Substitutions in a nanobody modelled against an archaeal copper-exporting ATPase

The target was a 70-residue sequence from an archaeal protein annotated as putative copper-exporting P-type ATPase A. Its site spanned a helix (Ala14, Ala17, Ser18, Glu21), strand residues (Asp32 to Ser36, and Glu45) and loop residues (His12, Cys13, Leu37, Met38). All structures and binding effects described here were computed, not measured.

Target sequence: MSKIKLTIEGMHCASCASNVERAVKKVRGVKDVTVSLMTNKCFVEMENADKEEIKKAVSKVGYKVVEVEE

Starting nanobody sequence: QVQLVESGGGLVQAGGSLRLSCAASGRTDITFAMGWFRQAPGKEREFVAAIRLIDGSTYYADSVKGRFTISRDNAKNTVYLQMNSLKPEDTAVYYCAAMVLVTSRLAEEEYYAYWGQGTQVTVSS

The two are predicted to dock like this:
Amino acid sequence: MSKIKLTIEGMHCASCASNVERAVKKVRGVKDVTVSLMTNKCFVEMENADKEEIKKAVSKVGYKVVEVEE
Amino acid sequence: QVQLVESGGGLVQAGGSLRLSCAASGRTDITFAMGWFRQAPGKEREFVAAIRLIDGSTYYADSVKGRFTISRDNAKNTVYLQMNSLKPEDTAVYYCAAMVLVTSRLAEEEYYAYWGQGTQVTVSS
């Protein structure tokens, strides 16, 4: 189990954050997702997940990953 | 900055019913979920029920499934807990809580940032 933290621009309401959570949770290998509007962070617990697929998932729902921390 | 006001607590005989209400105000645009927790004297506070405000999905502790129903009125920013078939074991202070984090862990109290004052429910034998 590994963890990453994404910083995401463009989330302004609970629906925005929910869209991100839902999109990231669908990526293969993602086990848990928590999204904080207050800090603009998305916390991902994963097992053999591709970080680039996670970034793509966020982009597809209309938001931008500006930082990834392991 | 979400304020929560509970109402509807009281004294009821076993087998009876009560309906609790929790009205939310302030930054309700960032509120992802609302839930109910309860604390009996001498016990840890425990999860009762939660509802996701964006889609209405509900979650219940095993001890209340089939007896309690959580519901919402988004226009009033209010959630309700309908408590049926009450037992003396349901006696507790019931707290409304609001979650501004988006997570699947709706039963974990550490994820709830805002809490009401609590309302007493007492179920007599």

Residues are numbered sequentially along each chain, without an antibody numbering scheme. The starting nanobody contacted the target through its CDR1 and CDR3 loops and served as the first template, meaning the best design so far, on which each new design was built and against which it was judged. All substitutions were in the nanobody.

The first design was Thr31→Leu/Val102→Arg. Thr31, in CDR1, had grazed target Ala14, while Val102, in CDR3, had packed against Ala17, Ser18 and Glu21 of the target helix and shared a backbone hydrogen bond with Val35. Predicted binding deteriorated sharply, and no reliable complex was obtained. A long, charged arginine may fit poorly where valine lay between helix and strand, although the effects of the two substitutions could not be separated.

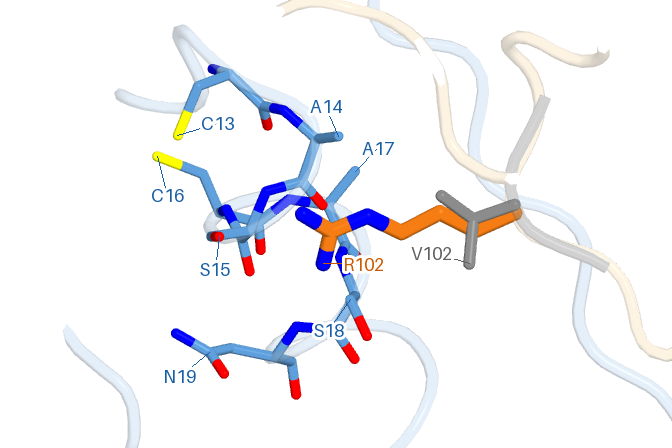
Val102→Arg laid onto the template's pose near target Ala14, Ala17 and Ser18, with the old side chain in gray, the new one in orange and target residues in blue. In every panel, a dashed line is a polar contact in that particular model; the description keeps to bonds found in a majority of the models.

Arg105→Gly replaced a CDR3 residue that had formed salt bridges with target Asp32 and Glu45. This design was predicted to bind more weakly than the template. Its position on the target was uncertain, but glycine has no side chain to pair with these carboxylates, and the lost charge pairing was a likely cause.

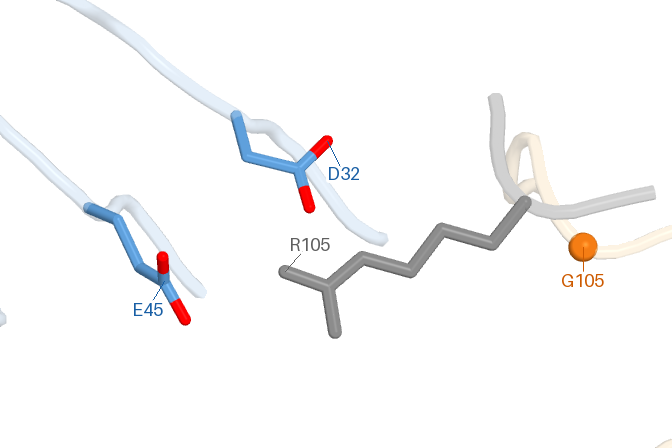
Arg105→Gly beside target Asp32 and Glu45.

Leu101→Thr changed a CDR3 residue that had rested on Thr34 and Ser36 of the target strand. This form performed better than the template in the prediction and replaced it. Thr101 made only light contact with Thr34, Val35 and Ser36, while nanobody Arg27 gained a hydrogen bond to the backbone of target His12. A smaller, polar side chain may suit this hydroxyl-bearing surface and let the loops settle differently.

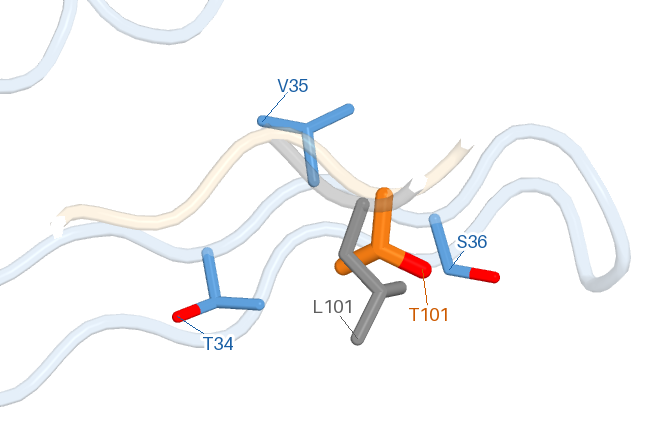
Leu101→Thr with target Thr34, Val35 and Ser36.

Thr31→Gly removed the CDR1 side chain at the position that had brushed target Ala14. The substitution greatly impaired predicted binding and left no dependable pose. So slight a contact did not explain the loss. Threonine, which branches at its β-carbon, may instead have restrained CDR1 in a way that flexible glycine could not.

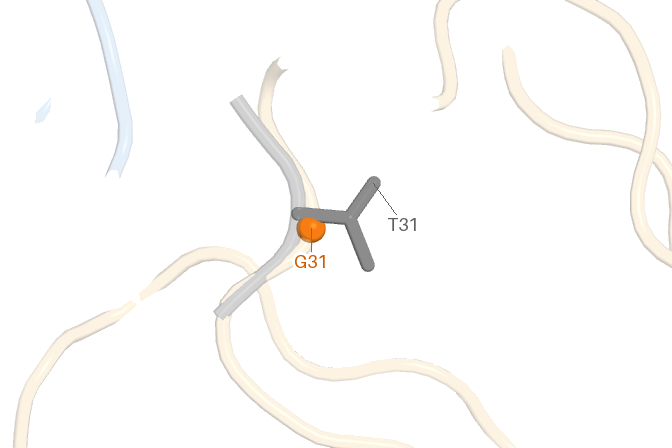
Thr31→Gly, with no target residue close enough to be drawn.

Val102→Gln/Ala113→Met altered both the valine lying against the target helix and a CDR3 alanine at the edge of target Met38. The variant was predicted to be a much weaker binder and could not be placed with confidence. Glutamine is longer and more polar than valine and may have disturbed the packing, but the larger methionine could also have contributed.

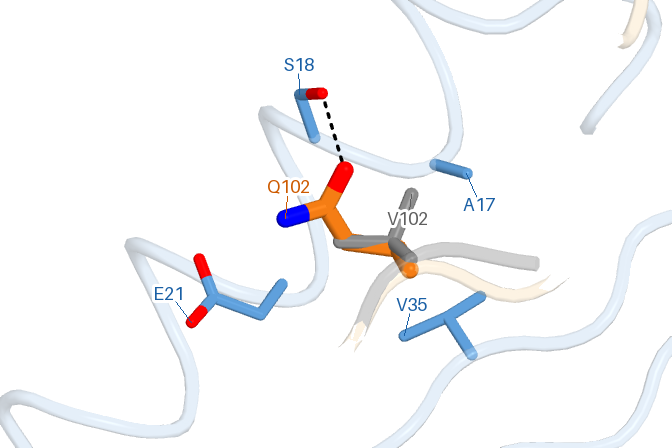
Val102→Gln with target Ala17, Ser18, Glu21 and Val35.

Asp29→Phe changed a CDR1 residue whose backbone had been hydrogen-bonded to that of target Ala14. Modelled binding deteriorated. Phe29 kept that bond and added packing against target Cys13, but the bond from nanobody Arg27 to target His12 disappeared. The ring may have shifted the neighbouring part of CDR1, at a cost that the extra packing did not repay.

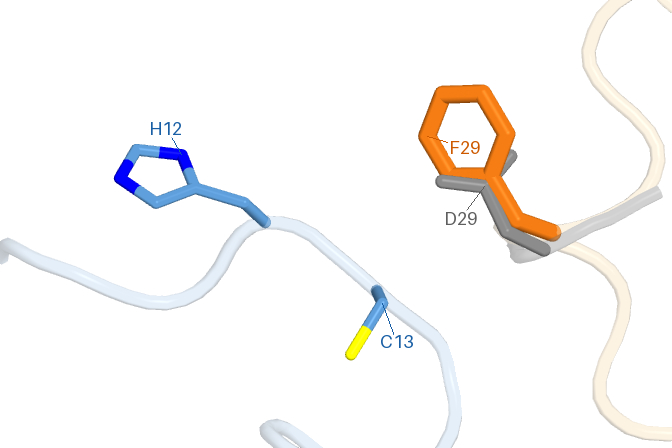
Asp29→Phe near target His12 and Cys13.

Phe32→His/Thr101→Leu combined a change in CDR1, where Phe32 had lain just within reach of target Ala14, with a return to leucine where Thr101 had skimmed target Thr34, Val35 and Ser36. This design was expected to bind far more weakly than the template and gave no trustworthy pose. Leucine had already been less favorable at position 101, though compatible with a modelled complex. Histidine may have added to the loss by unsettling CDR1, but it was not tested alone.

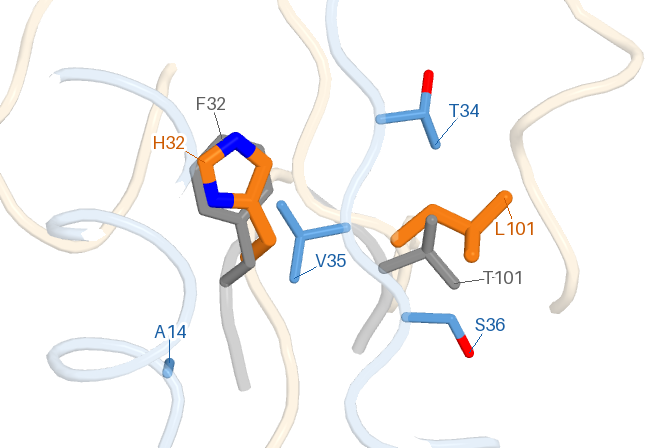
Phe32→His/Thr101→Leu with target Ala14, Thr34, Val35 and Ser36.

Thr31→Ser/Arg105→Tyr replaced the threonine bordering target Ala14 and the arginine paired with target Asp32 and Glu45. In the prediction, this form performed far worse than the template. Ser31 remained in marginal contact with Ala14, Tyr105 hydrogen-bonded to Asp32, and nanobody Thr103 gained a hydrogen bond to target Thr34. These neutral bonds may have been poor replacements for the salt bridges, and the loss of branching at position 31 may also have mattered.

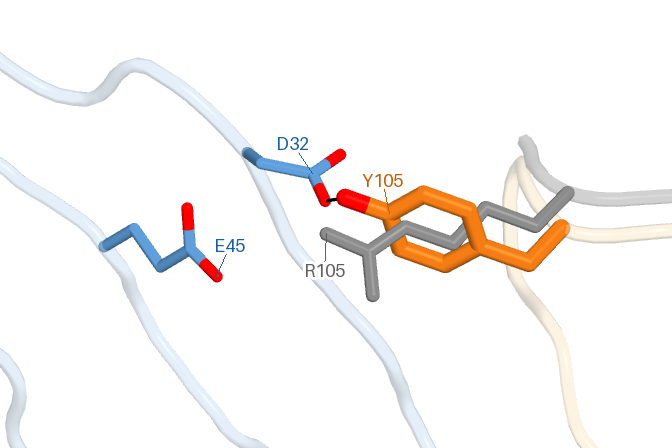
Arg105→Tyr beside target Asp32 and Glu45.

Val102→Phe was a single substitution of the residue packed on target Ala17, Ser18 and Glu21. It severely impaired computed binding, and the complex was no longer reliably modelled. Because phenylalanine is also hydrophobic, the result suggested that size and shape mattered here. The ring was probably too large to lie against the helix while the backbone stayed bonded to target Val35.

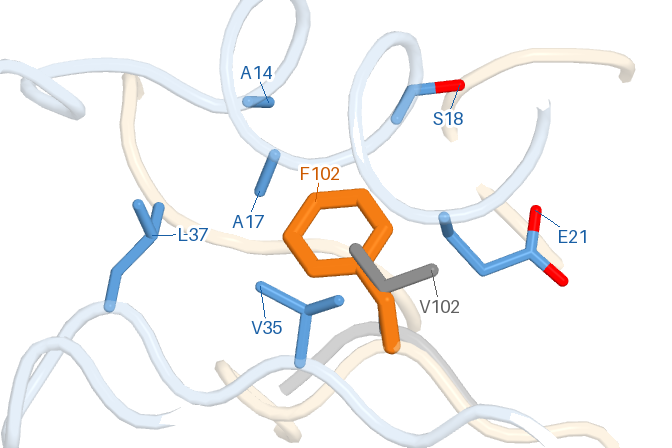
Val102→Phe among target Ala14, Ala17, Ser18, Glu21, Val35 and Leu37.

Ile30→Phe enlarged a CDR1 side chain that had lain against target Leu37. The variant was a much weaker binder in the model. Phe30 packed on both Leu37 and Cys13, yet nanobody Arg27 lost its hydrogen bond to target His12. As at position 29, an aromatic ring reached Cys13 while that bond was lost, suggesting that rigid bulk displaced CDR1.

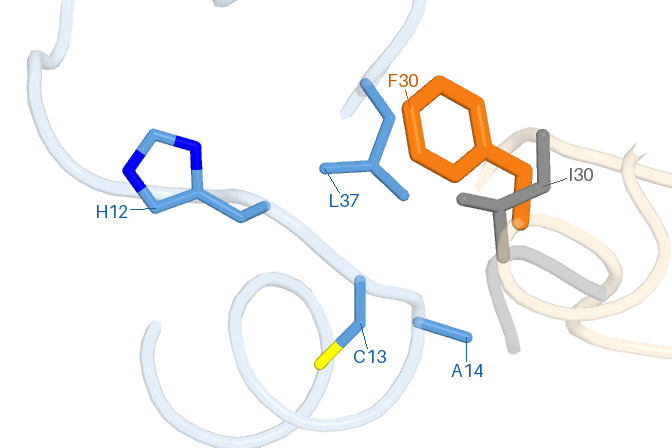
Ile30→Phe with target His12, Cys13, Ala14 and Leu37.

Val102→Tyr/Arg105→Lys changed the CDR3 residues that had met the target helix and the acidic pair Asp32 and Glu45, respectively. Predicted binding fell steeply, with no credible pose. Tyrosine presumably posed the same steric problem as phenylalanine. Lysine kept the positive charge, but this design could not show whether it was an adequate substitute for arginine.

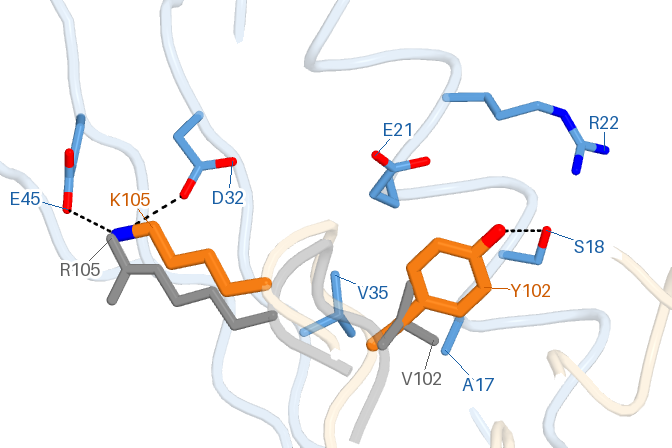
Val102→Tyr/Arg105→Lys with target Ala17, Ser18, Glu21, Asp32, Val35 and Glu45.

Ile30→Lys/Thr31→Ile altered adjacent CDR1 residues, the first packed on target Leu37 and the second at the margin of target Ala14. This design was predicted to bind more strongly than the template and took its place. Lys30 and Ile31 kept much the same contacts, and the gains appeared in CDR3: Val100 formed a backbone hydrogen bond with target Leu37, Thr101 packed on target Ser36, and Ala113 on target Met38. The flexible hydrocarbon stem of lysine could still cover Leu37, and isoleucine preserved β-branching, so together they may have let CDR3 seat more closely. Neither could be credited individually.

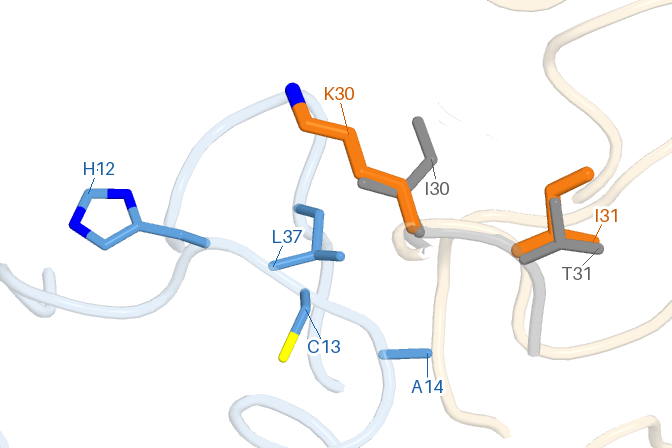
Ile30→Lys/Thr31→Ile with target His12, Cys13, Ala14 and Leu37.

Thr103→Ile replaced a CDR3 residue that had packed against target Thr34. This form was computed to perform far worse than the template, and its pose was unresolved. Isoleucine is larger and lacks the hydroxyl that had bonded to Thr34 in some earlier models, so it may have crowded the strand or suited its polar surface poorly.

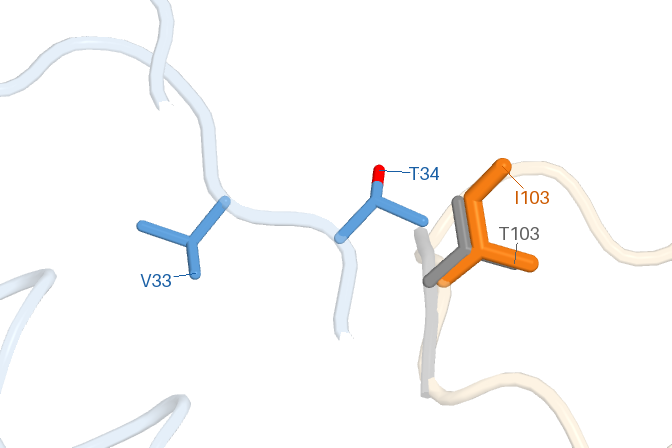
Thr103→Ile beside target Val33 and Thr34.

Lys30→Arg exchanged one basic side chain for another at the position resting on target Leu37. The substitution improved predicted binding and was carried forward. Arg30 kept the packing and added a hydrogen bond to the Leu37 backbone, although nanobody Thr103 no longer packed on target Thr34. Arginine probably suited this spot because its stem could lie on the leucine while its guanidinium group reached the main chain.

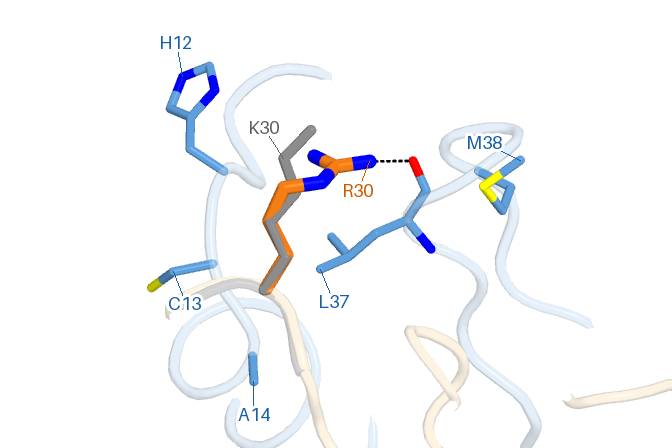
Lys30→Arg with target His12, Cys13, Ala14, Leu37 and Met38.

Tyr111→Arg changed a CDR3 residue in only glancing contact with target Thr34. The variant was predicted to be a far weaker binder. Arg111 touched Thr34 just as lightly, so the contacts did not account for the result. The tyrosine ring may have supported the shape of CDR3.

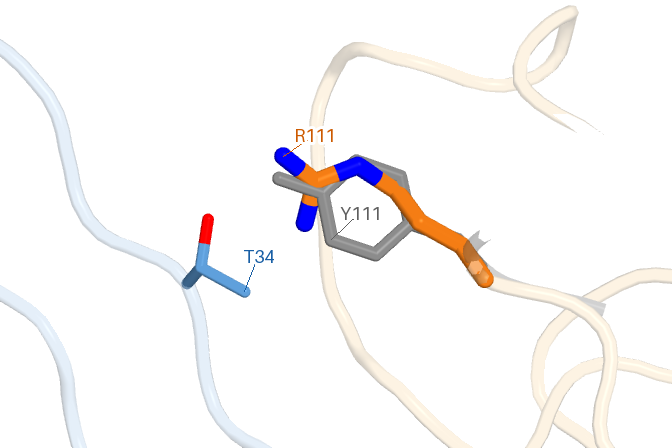
Tyr111→Arg near target Thr34.

Val102→Pro replaced the valine that had both packed on the target helix and bonded through its backbone to target Val35. Modelled binding deteriorated greatly, and no confident placement emerged. Proline is close to valine in size, but it lacks an amide hydrogen and constrains the main chain, which probably disrupted the pairing with Val35.

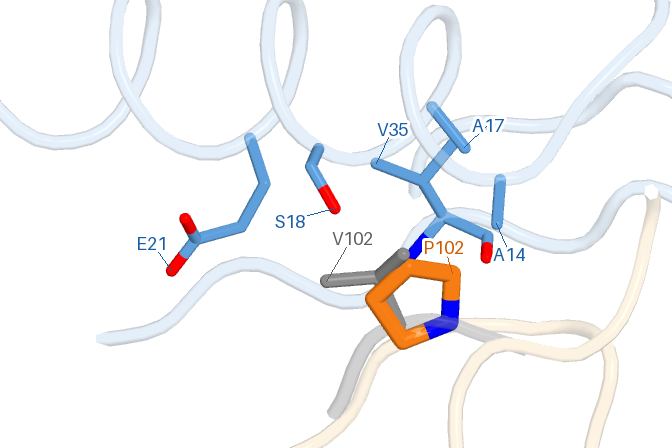
Val102→Pro laid onto the template's pose, with target Ala14, Ala17, Ser18, Glu21 and Val35.

The best design overall carried Ile30→Arg/Thr31→Ile/Leu101→Thr. It was predicted to bind far better than the starting nanobody, and its interface was modelled with confidence.

Final nanobody sequence: QVQLVESGGGLVQAGGSLRLSCAASGRTDRIFAMGWFRQAPGKEREFVAAIRLIDGSTYYADSVKGRFTISRDNAKNTVYLQMNSLKPEDTAVYYCAAMVTVTSRLAEEEYYAYWGQGTQVTVSS

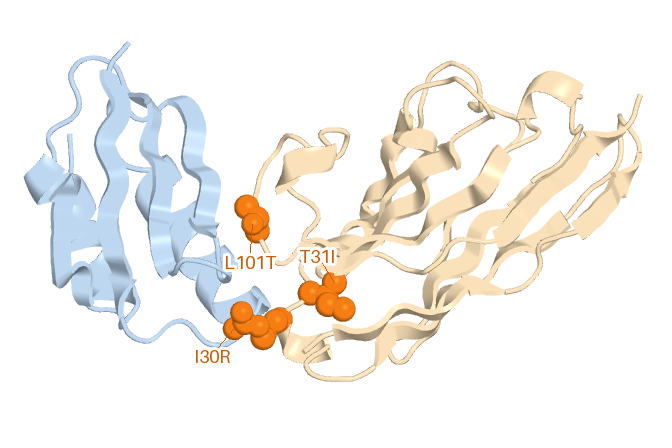
The final complex, with the target in pale blue, the nanobody in pale orange and side chains that differ from the start as orange spheres.

Taken together, the predictions favored a CDR3 whose backbone paired with target Val35 and Leu37, through Val102 and Val100. Position 102 appeared to need a compact hydrophobic side chain against the target helix, together with a backbone free to hydrogen-bond. Arginine was favored at 105, facing target Asp32 and Glu45, and small, polar threonines at 101 and 103 along the strand. Nanobody Val100, Ala113 and Tyr114 packed around target Met38.

In CDR1, the predictions favored arginine at 30 against target Leu37 and a β-branched residue at 31, while retaining the bonds from Arg27 and Asp29 to the backbone of target His12 and Ala14. They disfavored aromatic rings at 29, 30 and 102, proline at 102, glycine at 31 and 105, isoleucine at 103 and arginine in place of Tyr111. Even lightly contacting positions proved sensitive, and added hydrophobic contact did not by itself improve predicted binding.